User: A phenylalanine on a helix sits at the center of this site on the target, a polymerase beta nucleotidyltransferase domain-containing protein from Methanomassiliicoccales.

Target: MALAIRSNENVSRLADAVLPLVSKYHIEKVWLFGSRARGTEHESSDFDVCILPSEQFSFSDYYYFEKELSEILNSEVHVMTRGALESEHDQFYNNVVRDEVLVYG

Starting nanobody: QLQLVESGGGLVQAGGSLRLSCTASGSAREQGWFRQGPGKEREFVAYIEVESGATYYADSVKGRFTISRDNAKNTLYLQMNSLKSEDTAVYYCAAMGGVGYFPMVWGKGTRVTVSS

This is the structural model for those sequences.
């Protein structure tokens, strides 16, 4: 009898959801962070997502990536860029890097 | 803190023109306009890369709208020509700035109504 190993389904859900979007929106890497990365989320919790965009990443890519990802996941999505995260190494930064899980790239 | 203030909205007849302004209190790498019409989701209209001057437009406004900047006044403009009733919306100025891409900052919006 195989042991049932609980996995973080949020990681696989996000990975599957971003796969058709990353080339379209010029995204090189995606991380999950926050409660869904920790496995402490409620049903209505946001997906907290960090991205490393490519040089071609644009103003509209940011907006539509977040919107389309939210539609696919049927959840609120909060996207920030790696550059924004790295701009200050405060407690928020420490919490993100502690919890983050690379899901694409 | 970057703050954005829109102005120039109003009532205009179809086929007419209107110019929106957005004054920023700080620097941004990219600035642009979104709009939200009655019963619709907010949608992209146009943006400009501040350093290069490169401009980008949604298909629905190409050839009718022109985005520009006055760098000395730190002011973004949207010239809207050949207006249609479908252009009726609250228009929001938006900006992204700093090293890398910071979260998008939004103005409070300015209302444009195009009467037929």
């Amino acid at each position: 009898m195989a042991l049932a190993i609980r996995s973080n389904e949020n990681v696989s859900r996000l990975a599957d959801a971003v796969l058709p979007l990353v080339s379209k929106y010029h995204i090189e890497k995606v991380w999950l962070f926050g409660s869904r990365a920790r496995g402490t989320e409620h049903e209505s919790s946001d997906f907290d997502v960090c991205i490393l965009p490519s040089e071609q990443f644009s103003f509209s890519d940011y907006y539509y990536f977040e919107k389309e990802l939210s539609e696919i996941l049927n959840s609120e999505v909060h996207v920030m860029t790696r550059g924004a995260l790295e701009s200050e190494h405060d407690q928020f930064y420490n919490n993100v890097v502690r919890d983050e899980v690379l899901v694409y790239g | 803190q970057l703050q954005l203030v829109e102005s120039g909205g109003g009532l205009v007849q179809a086929g007419g023109s209107l110019r929106l302004s957005c004054t920023a209190s700080g620097s941004a790498r990219e600035q642009g306009w979104f709009r939200q019409g009655p019963g619709k989701e907010r949608e992209f209209v146009a943006y400009i890369e501040v350093e290069s001057g490169a401009t980008y437009y949604a298909d629905s406004v190409k050839g009718r709208f022109t985005i520009s900047r006055d760098n000395a006044k730190n002011t973004l403009y949207l010239q809207m020509n050949s207006l249609k009733s479908e252009d009726t919306a609250v228009y929001y100025c938006a900006a992204m700035g700093g090293v890398g891409y910071f979260p998008m900052v939004w103005g409070k919006g300015t209302r444009v109504t195009v009467s037929s």

How do they meet?

Expert: Every structure and binding change here is a computational prediction rather than an observation. Numbering is sequential along each chain, following no antibody scheme. The binder surrounds target Phe59, rests against target Tyr62, Tyr63 and Tyr64, and forms a salt bridge with target Lys67.

User: What if binder glutamate 30 goes to tryptophan, and methionine 96 to isoleucine?

Expert: Both original residues touch target Phe59, and Met96 also meets Tyr62. The calculation favors this design, making it the current lead. Trp30 adds target Phe57, while Ile96 keeps its partners. Extra nonpolar contact may help, though neither change is isolated.

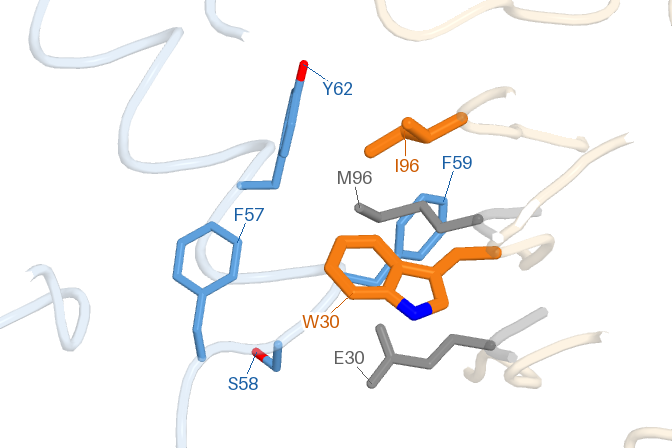
Glutamate 30 to tryptophan and methionine 96 to isoleucine, old side chains gray and new orange, with target Phe57, Phe59 and Tyr62 blue. These views use one predicted model apiece and draw its polar contacts as dashes; only those that persist from model to model count as bonds in the text.

User: How about tyrosine 47 to valine with alanine 94 to isoleucine?

Expert: Both positions border target Phe59, with Tyr47 also against Ser58. The design is strongly disfavored and has no reliable pose. Losing a ring while adding bulk may spoil the fit around that phenylalanine.

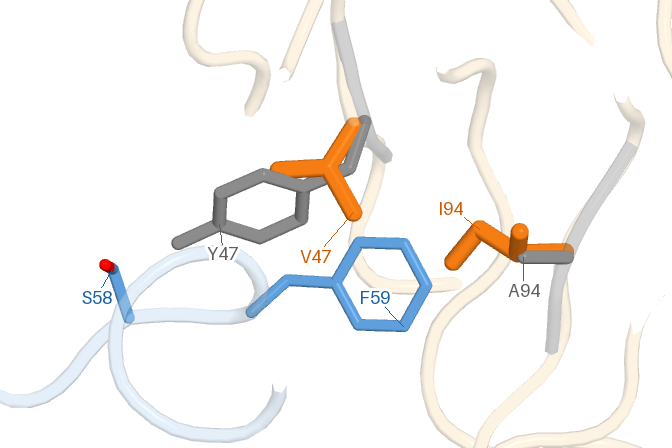
Tyrosine 47 to valine and alanine 94 to isoleucine, overlaid on the earlier pose beside target Ser58 and Phe59.

User: And tyrosine 47 to phenylalanine with glycine 100 to tyrosine?

Expert: Tyr47 lies against target Ser58 and Phe59; Gly100 grazes Ala84. This pair is disfavored. Phe47 adds target Ser60 and Tyr100 hydrogen-bonds to Asp90, so the contacts don't explain the loss.

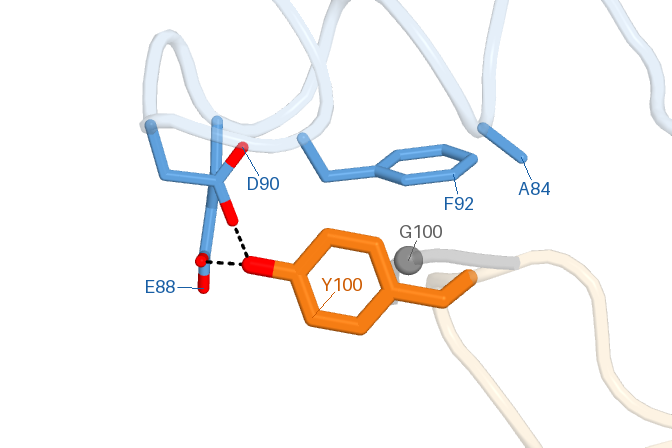
Glycine 100 to tyrosine, with target Ala84 and Asp90.

User: Tyrosine 47 to leucine, plus tyrosine 101 to aspartate?

Expert: Tyr47 covers target Ser58 and Phe59, whereas Tyr101 only brushes Met80. The calculation strongly disfavors the design and cannot place it reliably. Either ring's loss, or the new charge, could be responsible.

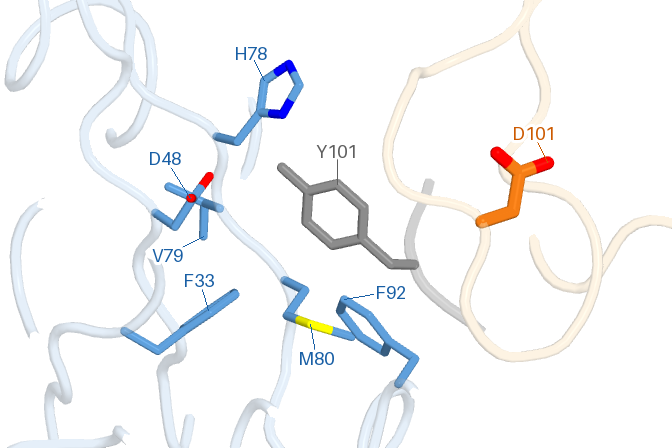
Tyrosine 101 to aspartate, with target Asp48, Met80 and Phe92.

User: What about isoleucine 96 to valine and glycine 100 to threonine?

Expert: Ile96 contacts target Phe59 and Tyr62; Gly100 skims Ala84. The result is about neutral, so the current lead stays. Thr100 adds little, and Val96 loses target Tyr62, which binder Trp30 picks up, perhaps compensating.

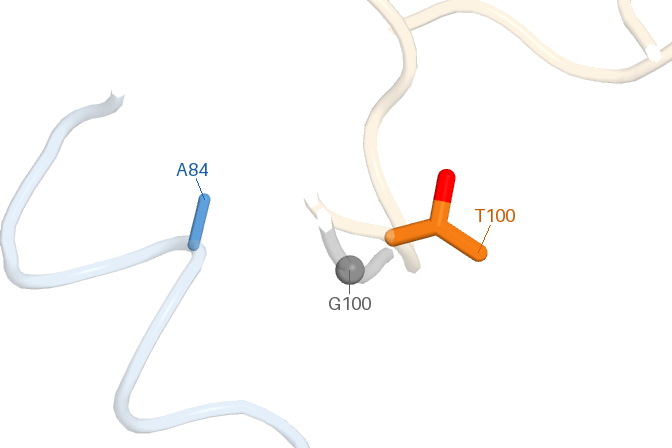
Glycine 100 to threonine, with target Ala84.

User: Phenylalanine 102 to arginine and proline 103 to arginine?

Expert: In the binder's third loop, Phe102 hardly reaches target Tyr62, and Pro103 has no lasting partner. The design is favored and becomes the current lead. Arg102 lies along target Met80, Ala84, Leu85 and Phe92, hydrogen-bonds to the backbones of Ala84, Leu85 and Glu88, and forms a salt bridge with Asp90. Arg103 meets target His78. Arginine plausibly suits position 102 because its stem covers nonpolar surface while its charged tip reaches oxygens near a helix end.

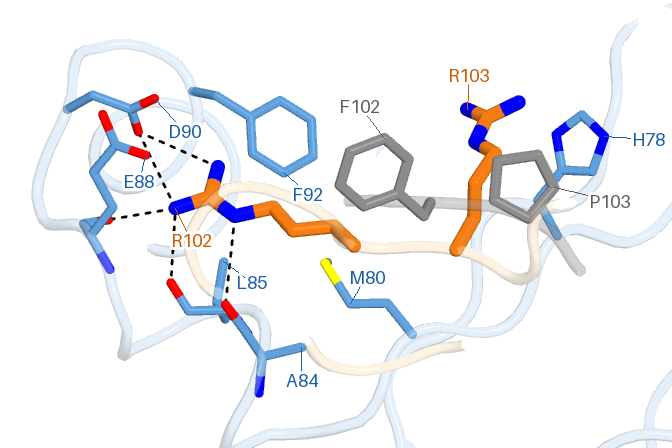
Phenylalanine 102 and proline 103 to arginine, with target His78, Met80 and Asp90.

User: How do glycine 32 to leucine and arginine 102 to tyrosine fare?

Expert: Gly32 grazes target Phe59, and Arg102 holds its network around Asp90. The calculation disfavors this heavily, leaving no dependable pose. Tyrosine cannot supply the salt bridge, and leucine may crowd the phenylalanine.

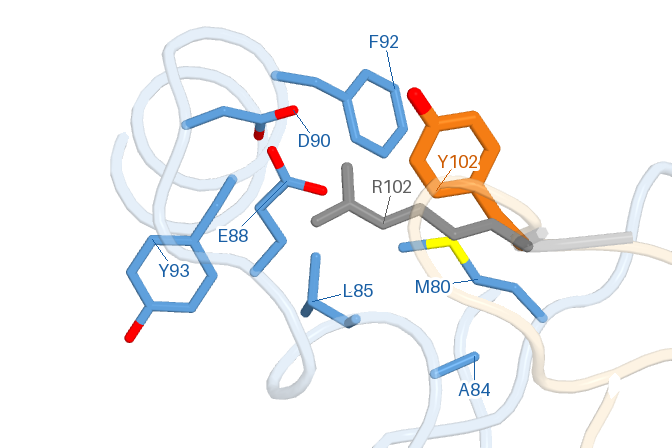
Arginine 102 to tyrosine, with target Leu85, Asp90 and Phe92.

User: Tryptophan 30 to isoleucine with arginine 102 to tryptophan?

Expert: In the current lead, Trp30 spans target Phe57, Ser58, Phe59 and Tyr62, while Arg102 pairs with Asp90. The design is strongly disfavored. Ile30 keeps only target Phe59. Trp102 covers target Met80, Ala84 and Phe92 and makes a backbone hydrogen bond with Tyr62, but loses arginine's polar network, suggesting that covering this patch is insufficient.

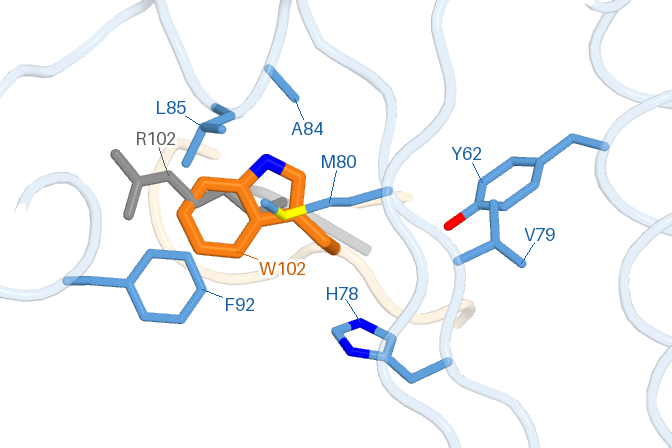
Arginine 102 to tryptophan, with target Tyr62, Met80 and Phe92.

User: And tyrosine 47 to isoleucine with methionine 104 to isoleucine?

Expert: Tyr47 meets target Ser58 and Phe59; Met104 nestles among Phe59, Tyr62 and Tyr63. This is disfavored by a wide margin, with no trustworthy pose. Branched side chains may fit these rings poorly.

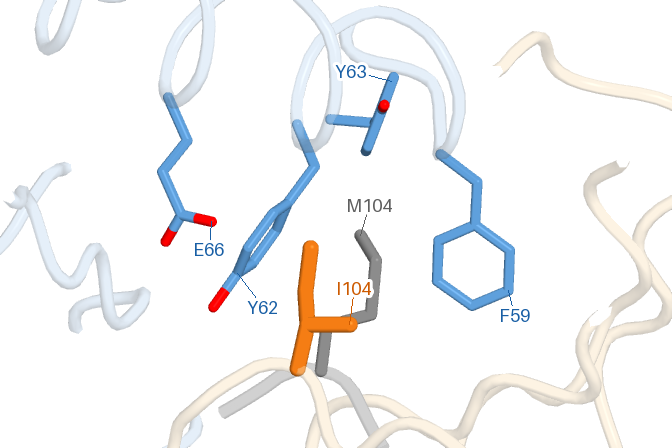
Methionine 104 to isoleucine, with target Phe59, Tyr62 and Tyr63.

User: Tyrosine 47 to glutamate and methionine 104 to phenylalanine?

Expert: Both originals again flank target Phe59. The calculation disfavors the pair. Glu47 hydrogen-bonds to the target backbone at Phe59 and Ser60, and Phe104 keeps methionine's partners, but binder positions 30 and 47 lose target Ser58. Burying a charge may cost more than those bonds return.

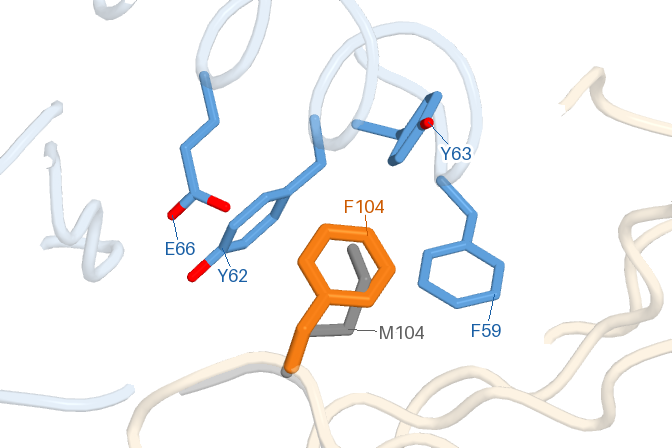
Methionine 104 to phenylalanine, with target Phe59, Tyr62 and Tyr63.

User: What of tryptophan 30 to threonine with arginine 102 to glycine?

Expert: Trp30 covers the target's Phe59 region, and Arg102 its Asp90 patch. The design is disfavored. Thr30 touches only target Phe59, and Gly102 makes just a backbone hydrogen bond with Tyr62. The missing arginine network is a likely cause.

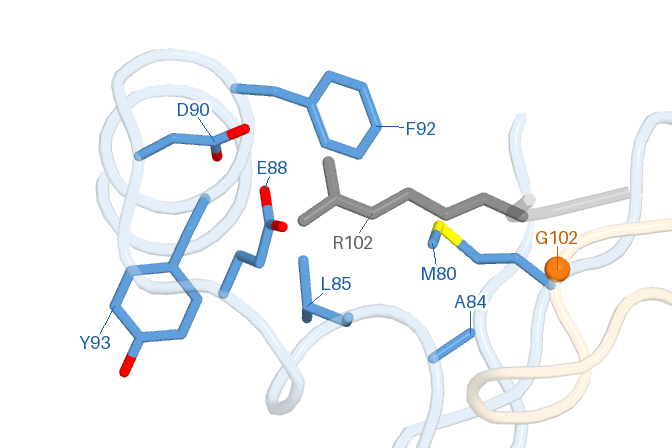
Arginine 102 to glycine, with target Met80, Asp90 and Phe92.

User: And tryptophan 30 to tyrosine with arginine 102 to glycine?

Expert: The same contacts around target Phe59 and Asp90 are at stake. Here the design is strongly disfavored. Gly102 behaves as before, and Tyr30 reaches only target Phe59. Tyrosine thus fares worse than threonine, for reasons the contacts don't reveal.

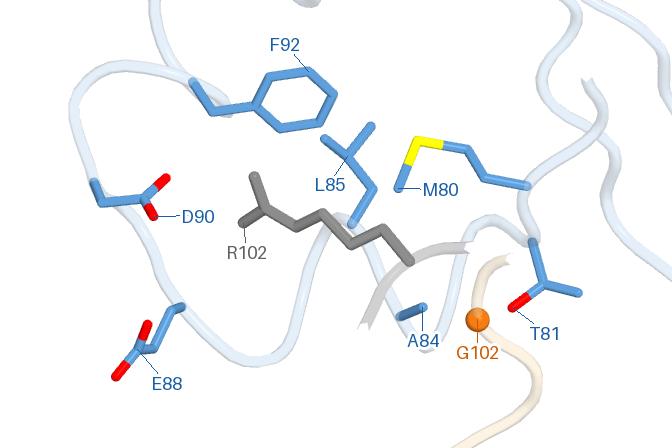
Arginine 102 to glycine, with target Ala84, Leu85 and Asp90.

User: Tyrosine 47 to isoleucine, plus tyrosine 101 to phenylalanine?

Expert: Tyr47 rests on target Ser58 and Phe59, while Tyr101 now brushes Ala84. The calculation sharply disfavors this design, and its placement is uncertain. Every design with a branched aliphatic residue at 47 shares that fate, suggesting a shape mismatch.

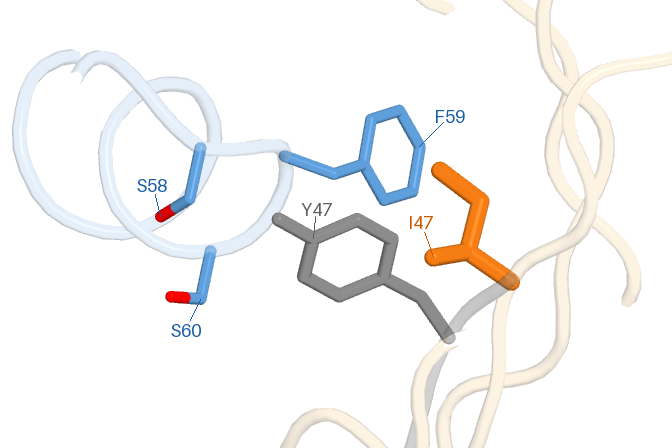
Tyrosine 47 to isoleucine, with target Ser58, Phe59 and Ser60.

User: Tryptophan 30 to serine and methionine 104 to leucine?

Expert: Both originals count target Phe59 and Tyr62 among their partners. The pair is heavily disfavored. Ser30 scarcely reaches target Phe59, and Leu104 keeps Phe59 and Tyr63. Both lose target Tyr62, probably loosening the fit.

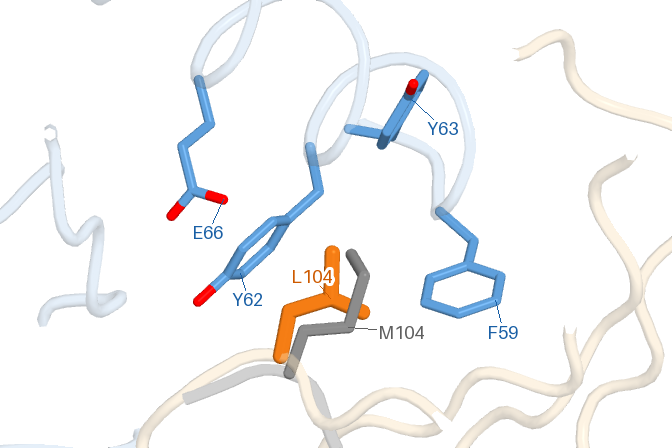
Methionine 104 to leucine, with target Phe59, Tyr62 and Tyr63.

User: How about glycine 32 to alanine with alanine 95 to proline?

Expert: Each lightly touches target Phe59. The calculation strongly disfavors the design. Ala32 presses against that ring and Pro95 has no stable partner, while binder Arg42, Phe44 and Tyr47 lose target Tyr63, Ser60 and Ser58, respectively. Proline may distort its strand, or the added methyl may displace the target.

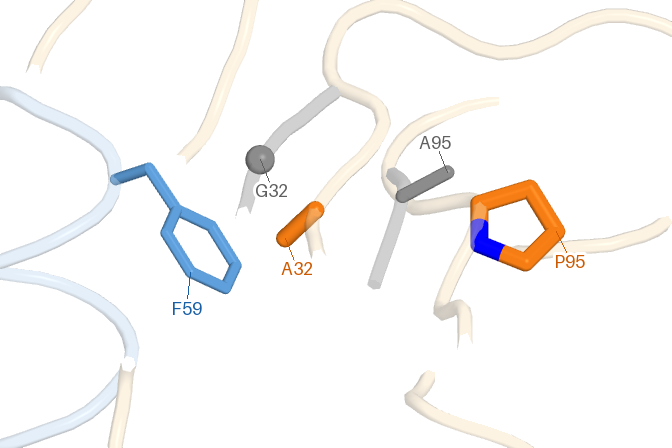
Glycine 32 to alanine and alanine 95 to proline, with target Phe59.

User: Tryptophan 30 to threonine and valine 99 to arginine?

Expert: Trp30 touches target Phe57, Ser58, Phe59 and Tyr62; Val99 has no persistent contact. Strongly favored by the calculation, this becomes the current lead. Yet Thr30 keeps only target Phe59, Arg99 finds no steady partner, and binder Met104 loses target Tyr63. The contacts don't explain the gain, and neither change can take sole credit.

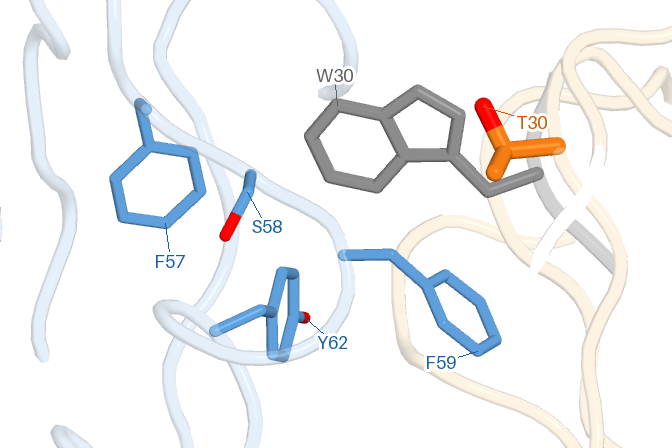
Tryptophan 30 to threonine, with target Phe57, Phe59 and Tyr62.

User: Glutamate 49 to lysine with arginine 102 to glycine?

Expert: Glu49 has no regular partner, while Arg102 grips the target's Asp90 patch. The design is strongly disfavored. Lys49 stays unengaged, and Gly102 offers only a backbone hydrogen bond with target Tyr62. Binder Tyr101 gains target Met80 and Phe92, apparently without replacing arginine's contribution.

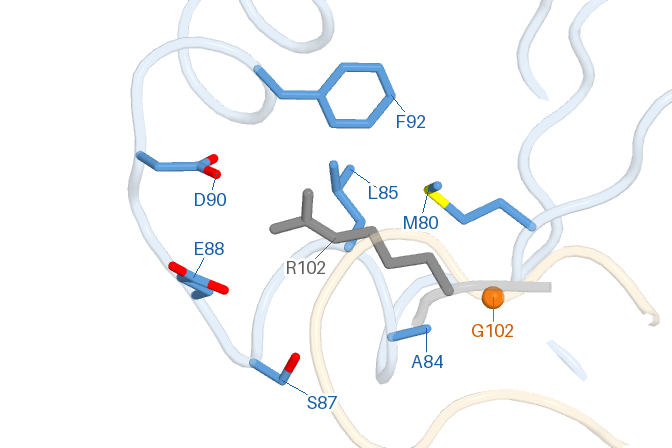
Arginine 102 to glycine, with target Met80, Glu88 and Asp90.

User: And threonine 30 to valine with arginine 103 to glutamine?

Expert: Thr30 touches target Phe59, and Arg103 now hydrogen-bonds to His78. The calculation disfavors this by a large margin. Val30 keeps its partner, but Gln103 only skims target Tyr62, His78 and Val79. The lost bond, charge or threonine hydroxyl could each matter.

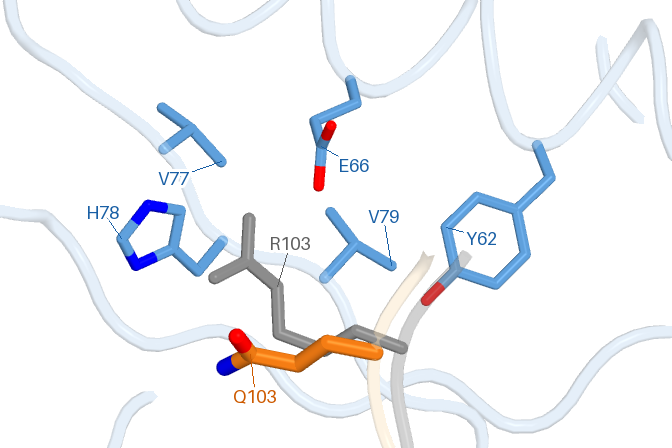
Arginine 103 to glutamine, with target Tyr62, His78 and Val79.

User: Glycine 32 to tryptophan and methionine 104 to tyrosine?

Expert: Gly32 just reaches target Phe59, and Met104 lies against Phe59 and Tyr62. This design is strongly disfavored, with no credible pose. The large rings probably overfill the space.

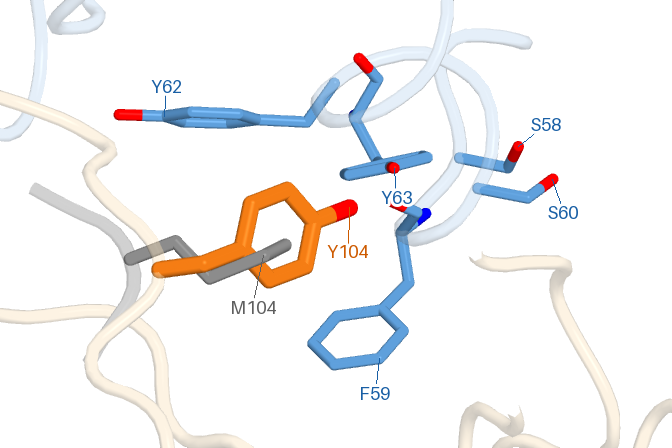
Methionine 104 to tyrosine, overlaid on the earlier pose beside target Phe59, Tyr62 and Tyr63.

User: Which design is best overall, and what does this target want?

Expert: The current lead, strongly favored over the start, carries Thr30, Ile96, Arg99, Arg102 and Arg103: QLQLVESGGGLVQAGGSLRLSCTASGSARTQGWFRQGPGKEREFVAYIEVESGATYYADSVKGRFTISRDNAKNTLYLQMNSLKSEDTAVYYCAAIGGRGYRRMVWGKGTRVTVSS

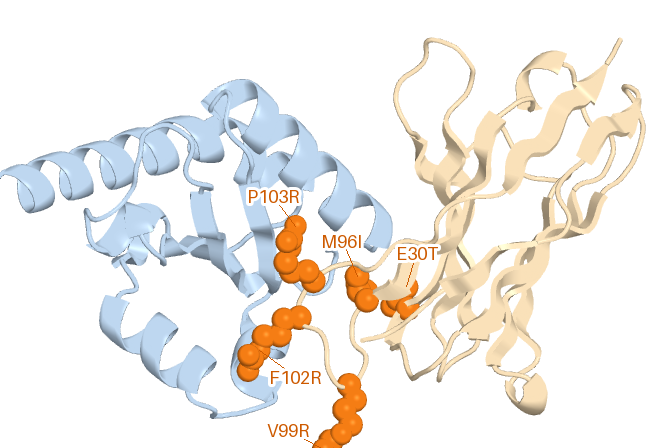
The final complex, target pale blue and binder pale orange, with changed side chains as orange spheres.

The predictions favor a largely nonpolar cradle for target Phe59 and its neighboring tyrosines: binder aromatics at 34, 44, 47 and 106, isoleucine at 96, flexible methionine at 104, and small residues at 32 and 94. They also favor arginine at 102, reaching target Asp90 and nearby backbone, and at 103, beside target His78. Binder Thr30 and Arg99 are favored together, for unclear reasons.

Because changes come in pairs, the cautions are inferences: avoid bulk at binder 32 and 94, proline at 95, branched aliphatic residues at 47 and 104, and giving up the arginines at 102 and 103.